Editing a minibinder against a HicB family antitoxin

The target is a type II toxin-antitoxin system HicB family antitoxin from Phycisphaerae.

Target sequence: MRQRYHTIIRPEANGWFVGWVEEVPGTITSGKSLSECRDKLRRSLSLMIETYRDEARAGLTAGCIQESVEIDVDDANTHVVEPAHA

Starting binder: MDDEELEEVEEAVEEQLKEFKRAFNRLEKKRDKLSPKNREKLDLIDELAEDQVPIYLYEWEQGIIDADEFKEELREFMRPLVRKLKRILKGL

Structure prediction before any mutation:
């Protein structure tokens, strides 16, 4: 399945890094290095996608129809929650 | 910031972390019964919360977000973590 996530990592004045995922609200991490922040962000994203999938599937019953849909989206149409960052 | 706003933020932290702490502590007491993958998830969830809550507090202290924004950001961040903890608990 083709699905792309867009991440943003911002260096902070104190030497830390803060990262978030444009498409997945609440997926935000920090780290003392770029690599630490990046790695933690990928792990957090995986956890969040699993969690949202679990939530979506909580209503499954035998009568539900399950289908797969592929779409192409413009970057301007992505669902992004801006984090409150300094 | 005034004293009323500080109280509001402190109450939100206490209230919104209450359910997280309850679920986390119950799982930690049963850590030996968790699968290795679920232990990893428990540890990651703990790390994510420990890292992020201070960031929201800092942003509020600096005036980057107001108290209402703080409460909303904290709620949206914590909600999926609490739900994952509760789902792991149900699987025991």
């Amino acid at each position: 399945m083709r699905q792309r996530y867009h991440t943003i990592i911002r260096p902070e004045a104190n030497g830390w890094f803060v990262g978030w995922v444009e498409e997945v609200p609440g997926t935000i991490t920090s780290g003392k290095s770029l690599s630490e922040c990046r790695d933690k962000l990928r792990r957090s994203l995986s956890l969040m996608i699993e969690t949202y999938r679990d939530e979506a599937r909580a209503g499954l019953t035998a009568g539900c129809i399950q289908e797969s849909v592929e779409i192409d989206v413009d970057d301007a149409n992505t669902h992004v929650v801006e984090p409150a960052h300094a | 910031m005034d004293d009323e706003e500080l109280e509001e933020v402190e109450e939100a932290v206490e209230e919104q972390l209450k359910e997280f702490k309850r679920a986390f502590n119950r799982l930690e007491k049963k850590r030996d019964k968790l699968s290795p993958k679920n232990r990893e998830k428990l540890d990651l969830i703990d790390e994510l919360a420990e890292d992020q809550v201070p960031i929201y507090l800092y942003e509020w202290e600096q005036g980057i977000i107001d108290a209402d924004e703080f409460k909303e950001e904290l709620r949206e961040f914590m909600r999926p973590l609490v739900r994952k903890l509760k789902r792991i608990l149900k699987g025991l």

All structures and binding changes described here are computed predictions, and none has been confirmed by measurement.

With I55Y, predicted binding holds steady. The isoleucine, on the binder's second helix, only grazes target S30, whereas tyrosine reaches target E12, V18 and S30 and forms a hydrogen bond with E12. Elsewhere, binder P80 loses contact with target Y52. The added contacts bring no net benefit, so the starting design remains the parent sequence, the best so far and the basis for the next edit.

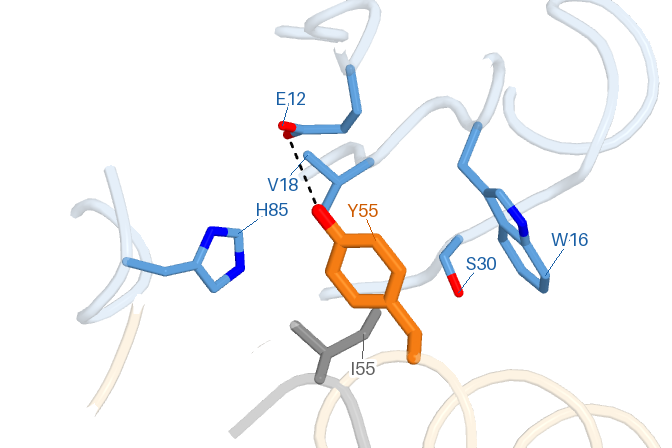
I55Y near target E12, V18 and S30, with the old side chain gray, the new one orange and target residues blue. Here and below, any dashes link polar atoms that lie close in one sampled model; the description keeps to bonds found in a majority of the models.

D51T is a predicted gain for binding. On the second helix, aspartate's salt bridge to target K40 gives way to a threonine contact with target I28, and the pose shifts. Binder E40 now pairs with target R43, binder L48 meets target M48, and binder F77 meets target G26, while binder K84 leaves target L47 and T51. A small, uncharged side chain probably sits more comfortably against the nonpolar I28. The edit is carried forward.

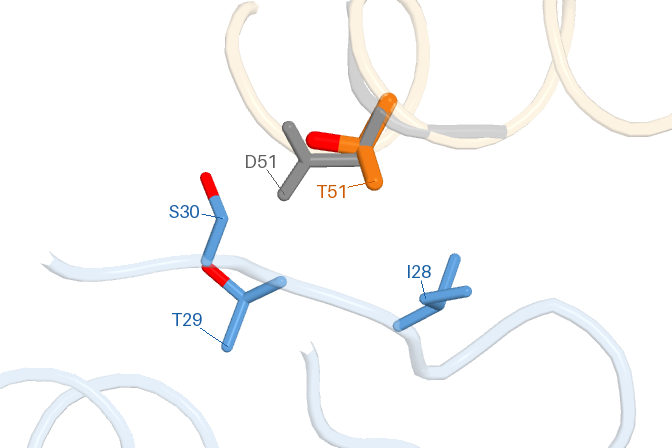
D51T near target I28, T29 and S30, with the old binder laid onto the new pose.

Once E47N is introduced, the modelled interaction strengthens. Glutamate, one helical turn before position 51, forms hydrogen bonds with target T29 and the backbone of S30, plus a salt bridge with target K40. Asparagine gives up the bridge, keeps those bonds and adds one to the S30 side chain, to which binder T51 now also bonds. The shorter residue appears to fit this polar stretch of strand better. E47N joins the parent sequence.

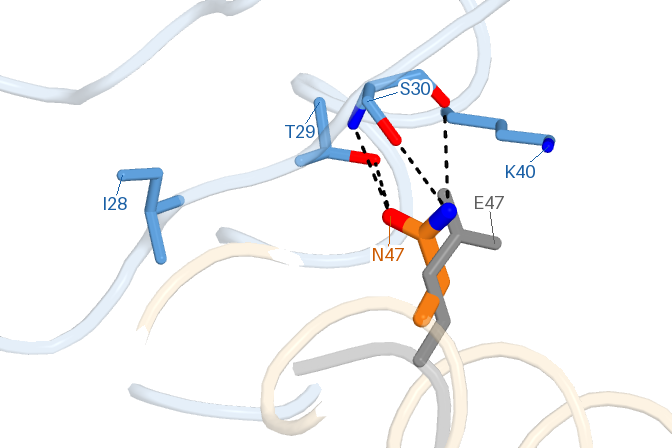
E47N near target T29, S30 and K40.

Benchmarked against the parent sequence, the A67V mutant ranks about equally for predicted binding. Neither alanine nor valine makes steady contact with the target from this site on the third helix, so the extra bulk has no partner. Alanine stays.

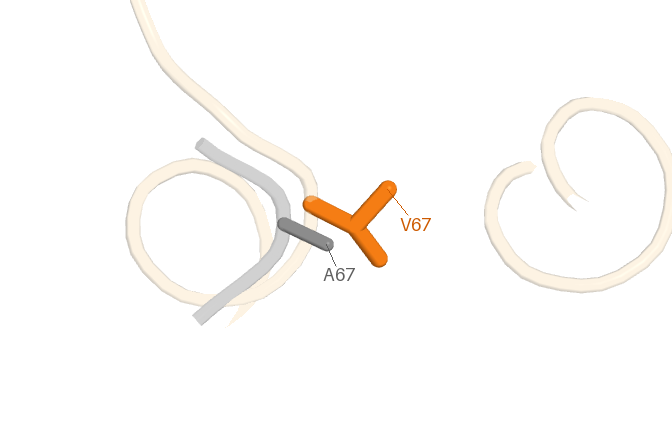
A67V, with no target residue close enough to be drawn.

With E14K, computed binding is essentially unchanged. The edit reverses a charge on the first helix, but neither residue engages the target, and the parent sequence stands.

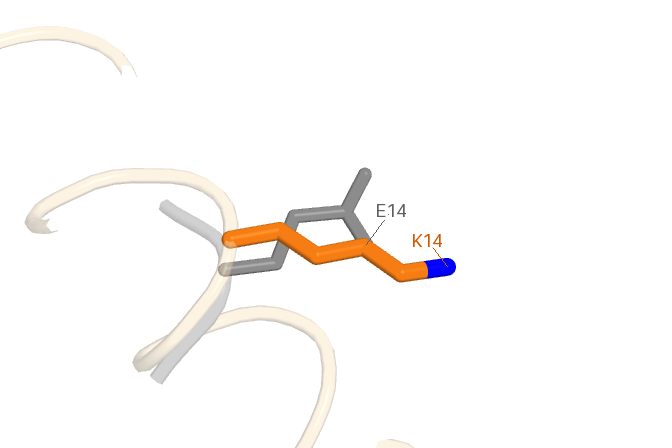
E14K, with no target residue near enough to show.

L44E is a large predicted loss for binding. Leucine on the second helix lies against target R43 and L47. With glutamate, no reliable pose emerges, so there are no new contacts to compare. Burying a carboxylate where leucine covers nonpolar surface is probably too costly, even beside an arginine. Leucine is retained.

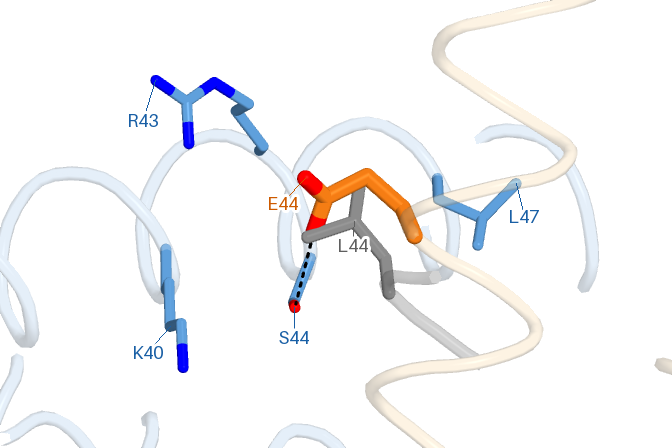
L44E near target K40, R43, S44 and L47.

Once K84N is introduced, the predicted interaction persists much as before. Lysine on the third helix forms salt bridges with target E50 and D54; asparagine instead touches target T51 and makes a hydrogen bond to it. Binder R79 gains a bridge to target E55, while binder K41 loses its bridge to target E50. These exchanges seem to balance, and the edit is not kept.

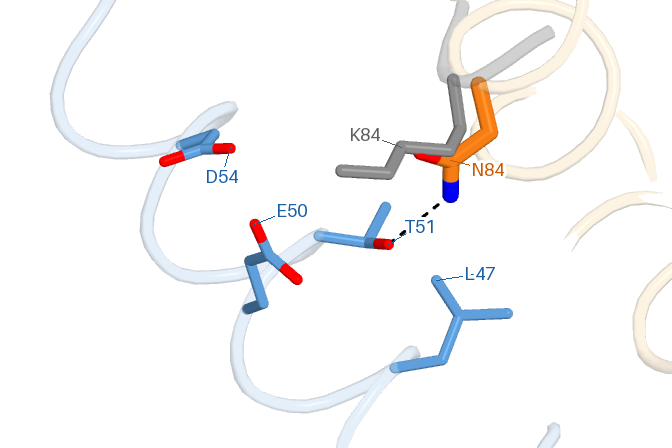
K84N near target E50, T51 and D54.

Compared with the parent sequence, the P80I mutant ranks lower for predicted binding. Proline on the third helix contacts target Y52 and E55. Isoleucine keeps only Y52, and its neighbor, binder L81, loses target M48. New contacts from binder I55 and R79 do not compensate. Proline's compact ring may help seat this part of the helix, and it stays.

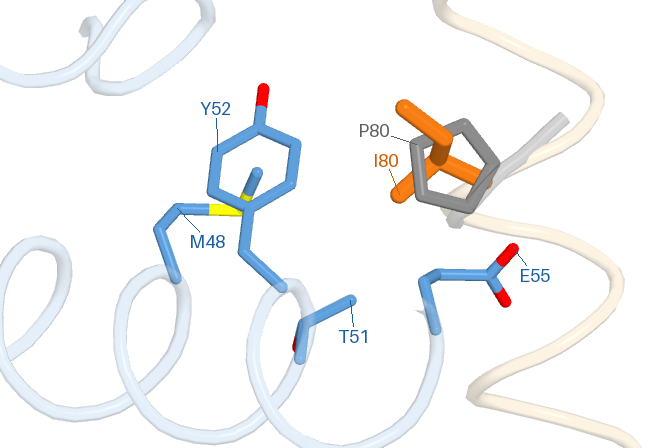
P80I near target M48, Y52 and E55.

With R79K, modelled binding holds steady. Arginine on the third helix only brushes target E55, and lysine makes no lasting contact. There is little to lose, and the parent sequence is unchanged.

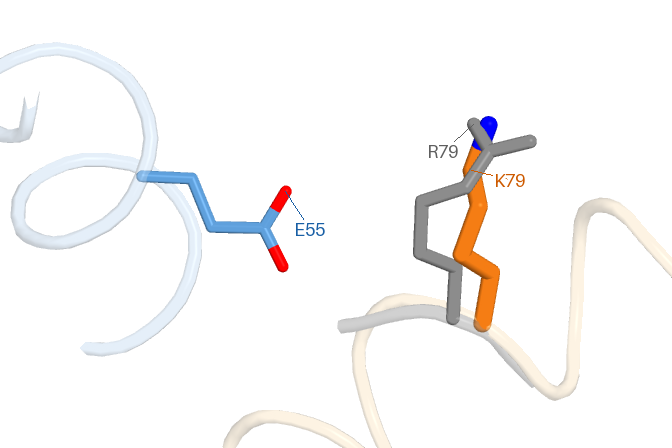
R79K near target E55.

R79F is predicted to be binding-neutral. Phenylalanine skims target E55 much as arginine does, while binder R87 switches its salt bridge from target D54 to E55. Position 79 appears not to need a positive charge. The edit is set aside.

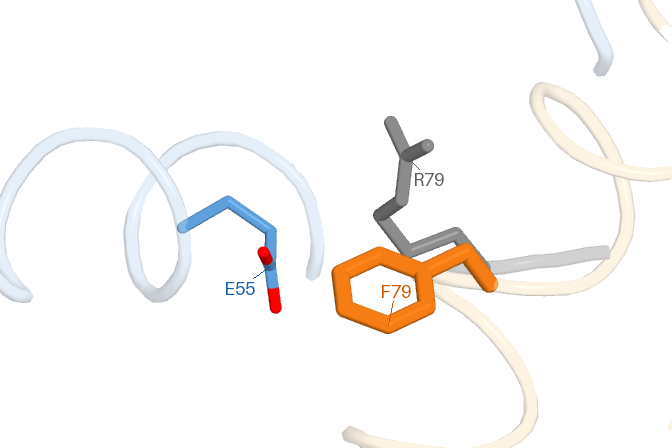
R79F near target E55.

Once L48M is introduced, the computed interaction strengthens. Leucine on the second helix touches target T27, I28 and M48, whereas methionine keeps only target M48. Around it, however, binder T51 gains contact with target S30, binder F77 reaches target I28, and binder R79 pairs with target E55. The flexible, unbranched side chain may let its neighbors settle more closely, since its own contacts do not explain the gain. L48M enters the parent sequence.

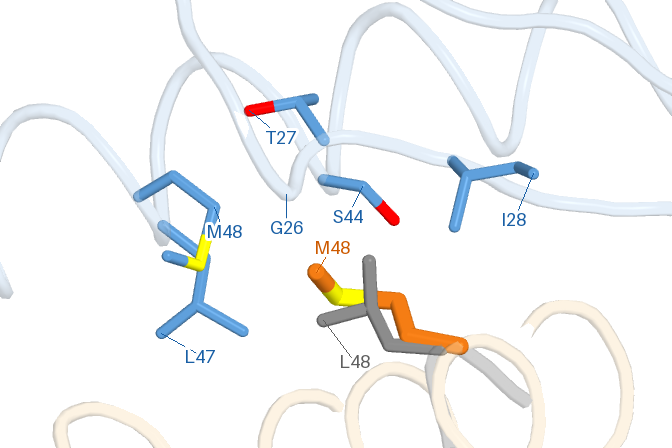
L48M near target T27, I28 and M48.

Set against the parent sequence, the T51Q mutant ranks lower for predicted binding. Threonine nestles among target V18, I28, T29 and S30, with a hydrogen bond to S30. Glutamine touches only I28 and S30 and lacks that bond, and binder Q52 and F77 both lose target I28. Threonine's methyl and hydroxyl seem to match this mixed surface in a way the longer amide cannot, so it stays.

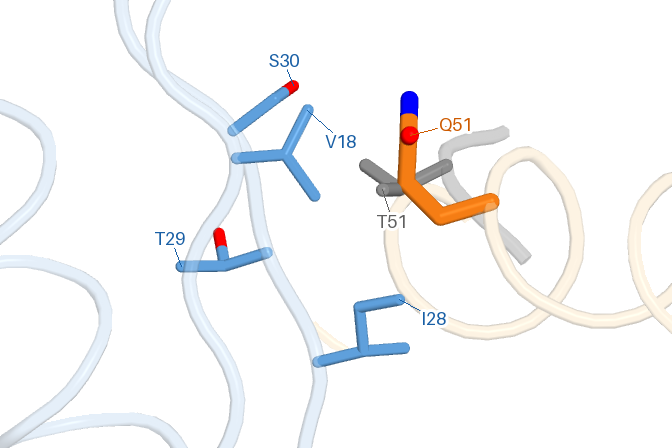
T51Q near target V18, I28, T29 and S30.

With R83K, predicted binding is about the same. Arginine on the third helix rests against target E55 and forms a salt bridge with it, while lysine makes only glancing contact. This bridge apparently contributes little. The parent sequence is retained.

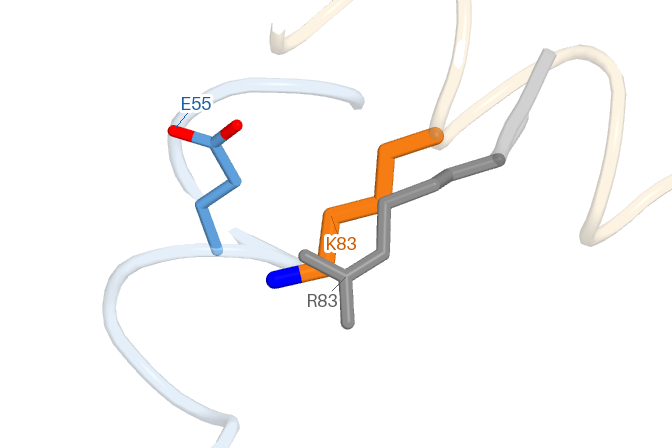
R83K near target E55.

K41D is binding-neutral in the prediction. Lysine on the second helix touches target L47 and pairs with target E50; aspartate keeps only the L47 contact. Binder E40 and K84 also lose salt bridges and binder N47 loses its bond to target T29, while binder L44 gains target S44 and binder M48 gains target T27. The added packing may offset the polar losses. The edit is not adopted.

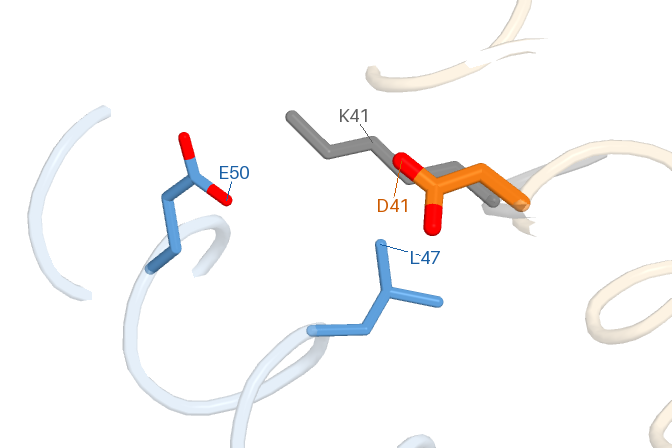
K41D near target L47 and E50.

Once Q52H is introduced, the modelled interaction weakens sharply. Glutamine on the second helix lies against target I28. Histidine touches both I28 and target G26, but binder F77 loses target I28 and binder P80 loses target M48. The rigid ring may crowd this spot and displace the third helix, although the contacts alone do not account for so large a drop. Glutamine stays.

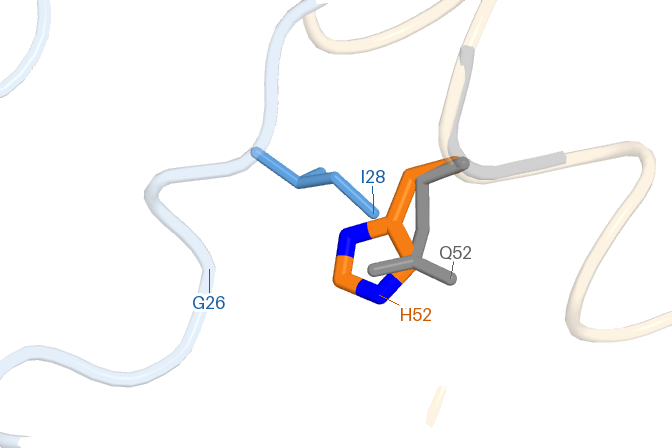
Q52H near target G26 and I28.

Benchmarked against the parent sequence, the K84V mutant ranks about equally for predicted binding. Valine keeps lysine's contact with target L47 and adds target T51, but gives up the bridges to target E50 and D54. Binder K41 and R83 lose their bridges too. As with asparagine, contact with target T51 seems able to stand in for charge pairing. Lysine remains.

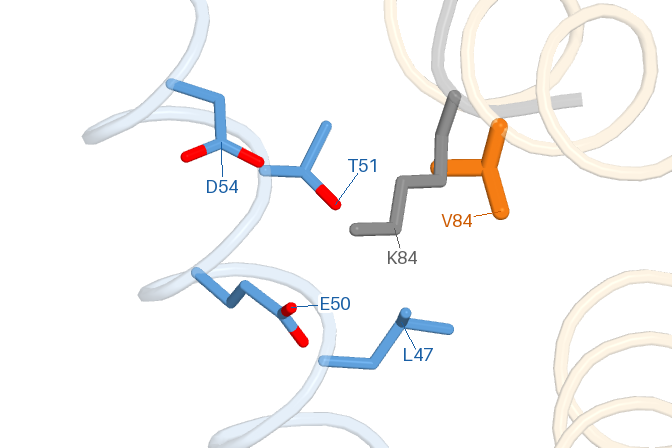
K84V near target L47, E50, T51 and D54.

With N47D, computed binding holds steady. Aspartate keeps the hydrogen bonds to target T29 and the S30 backbone, and trades the bond to the S30 side chain for a salt bridge with target K40. Binder T51 and F77 lose some packing. Since aspartate does about as well as asparagine, the earlier gain over glutamate probably reflects length more than charge. Asparagine is kept.

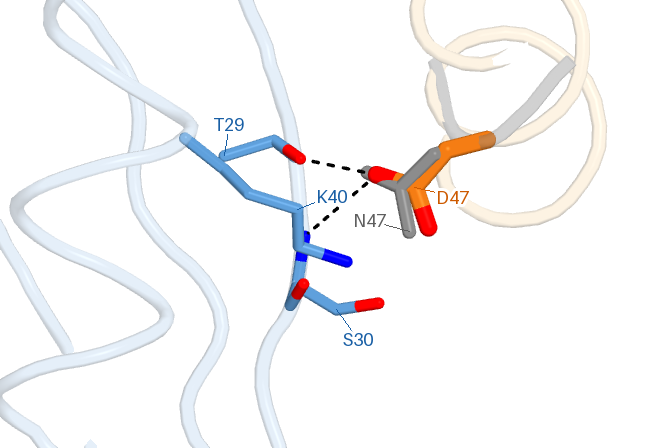
N47D near target T29, S30 and K40.

K41M is a predicted loss for binding. Methionine keeps target L47 and drops the bridge to target E50, but so does the tolerated aspartate, so the missing bridge is an unlikely explanation. Here binder P80 also loses target Y52 and binder L81 loses target M48, despite added contacts along the second helix. The cost may lie in a looser fit of the third helix. The edit is discarded.

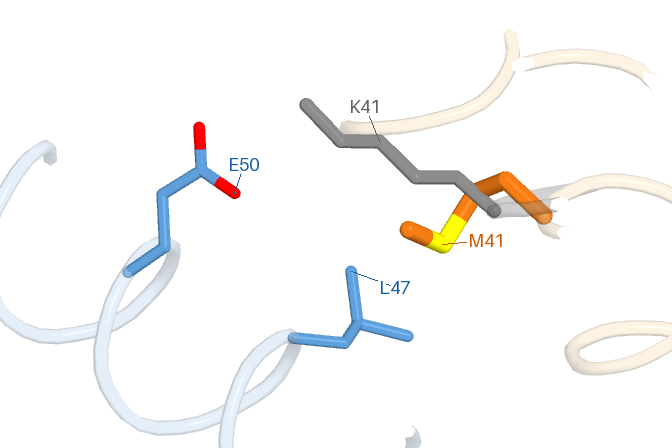
K41M near target L47 and E50.

Once R79D is introduced, the predicted interaction persists essentially unaltered. In this parent sequence, arginine forms a salt bridge with target E55, whereas aspartate has no steady partner. Binder K84 gains target T51 and binder P80 loses target M48. Even charge reversal is tolerated at this apparently peripheral site, and the edit is not carried forward.

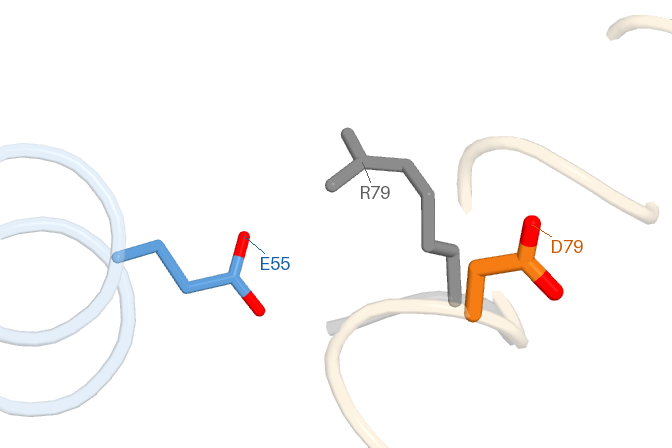
R79D near target E55.

The best design overall carries E47N/L48M/D51T and is predicted to bind far better than the starting binder, with a confidently modelled interface.

Final sequence: MDDEELEEVEEAVEEQLKEFKRAFNRLEKKRDKLSPKNREKLDLIDNMAETQVPIYLYEWEQGIIDADEFKEELREFMRPLVRKLKRILKGL

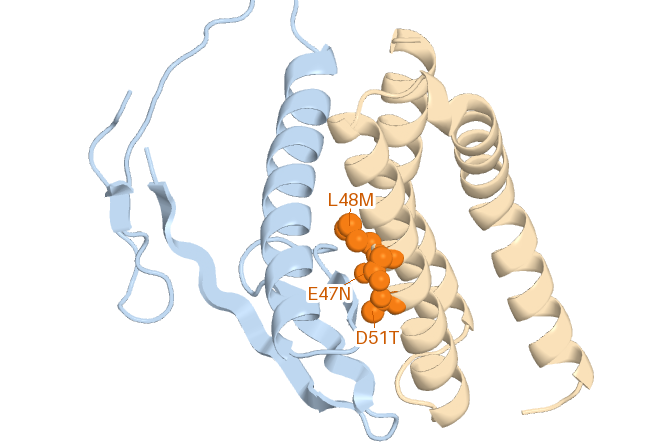
The whole final complex, with the target pale blue, the binder pale orange and the side chains that differ from the start as orange spheres.

The predictions favor a binder whose second helix fits closely against the target's I28–S30 strand and neighboring helix. Binder position 44 does best with a nonpolar leucine against target R43 and L47. Position 47 suits a short hydrogen-bonding residue, asparagine or aspartate, facing target T29 and S30. Methionine is preferred to leucine at 48, beside target M48, and threonine to aspartate or glutamine at 51, where it joins nonpolar contact with a bond to target S30. Glutamine at 52 and the third helix's F77 cover target I28, while binder P80 and L81 meet the patch formed by target M48 and Y52.

Salt bridges to the target's acidic E50, D54 and E55 appear individually dispensable, and binder positions 79, 83 and 84 accept every substitution tried. The predictions argue most strongly against glutamate at binder position 44 and histidine at 52, and also against methionine at 41, glutamine at 51 and isoleucine at 80. On this target they favor side chains that fit the central surface while leaving their neighbors' packing intact.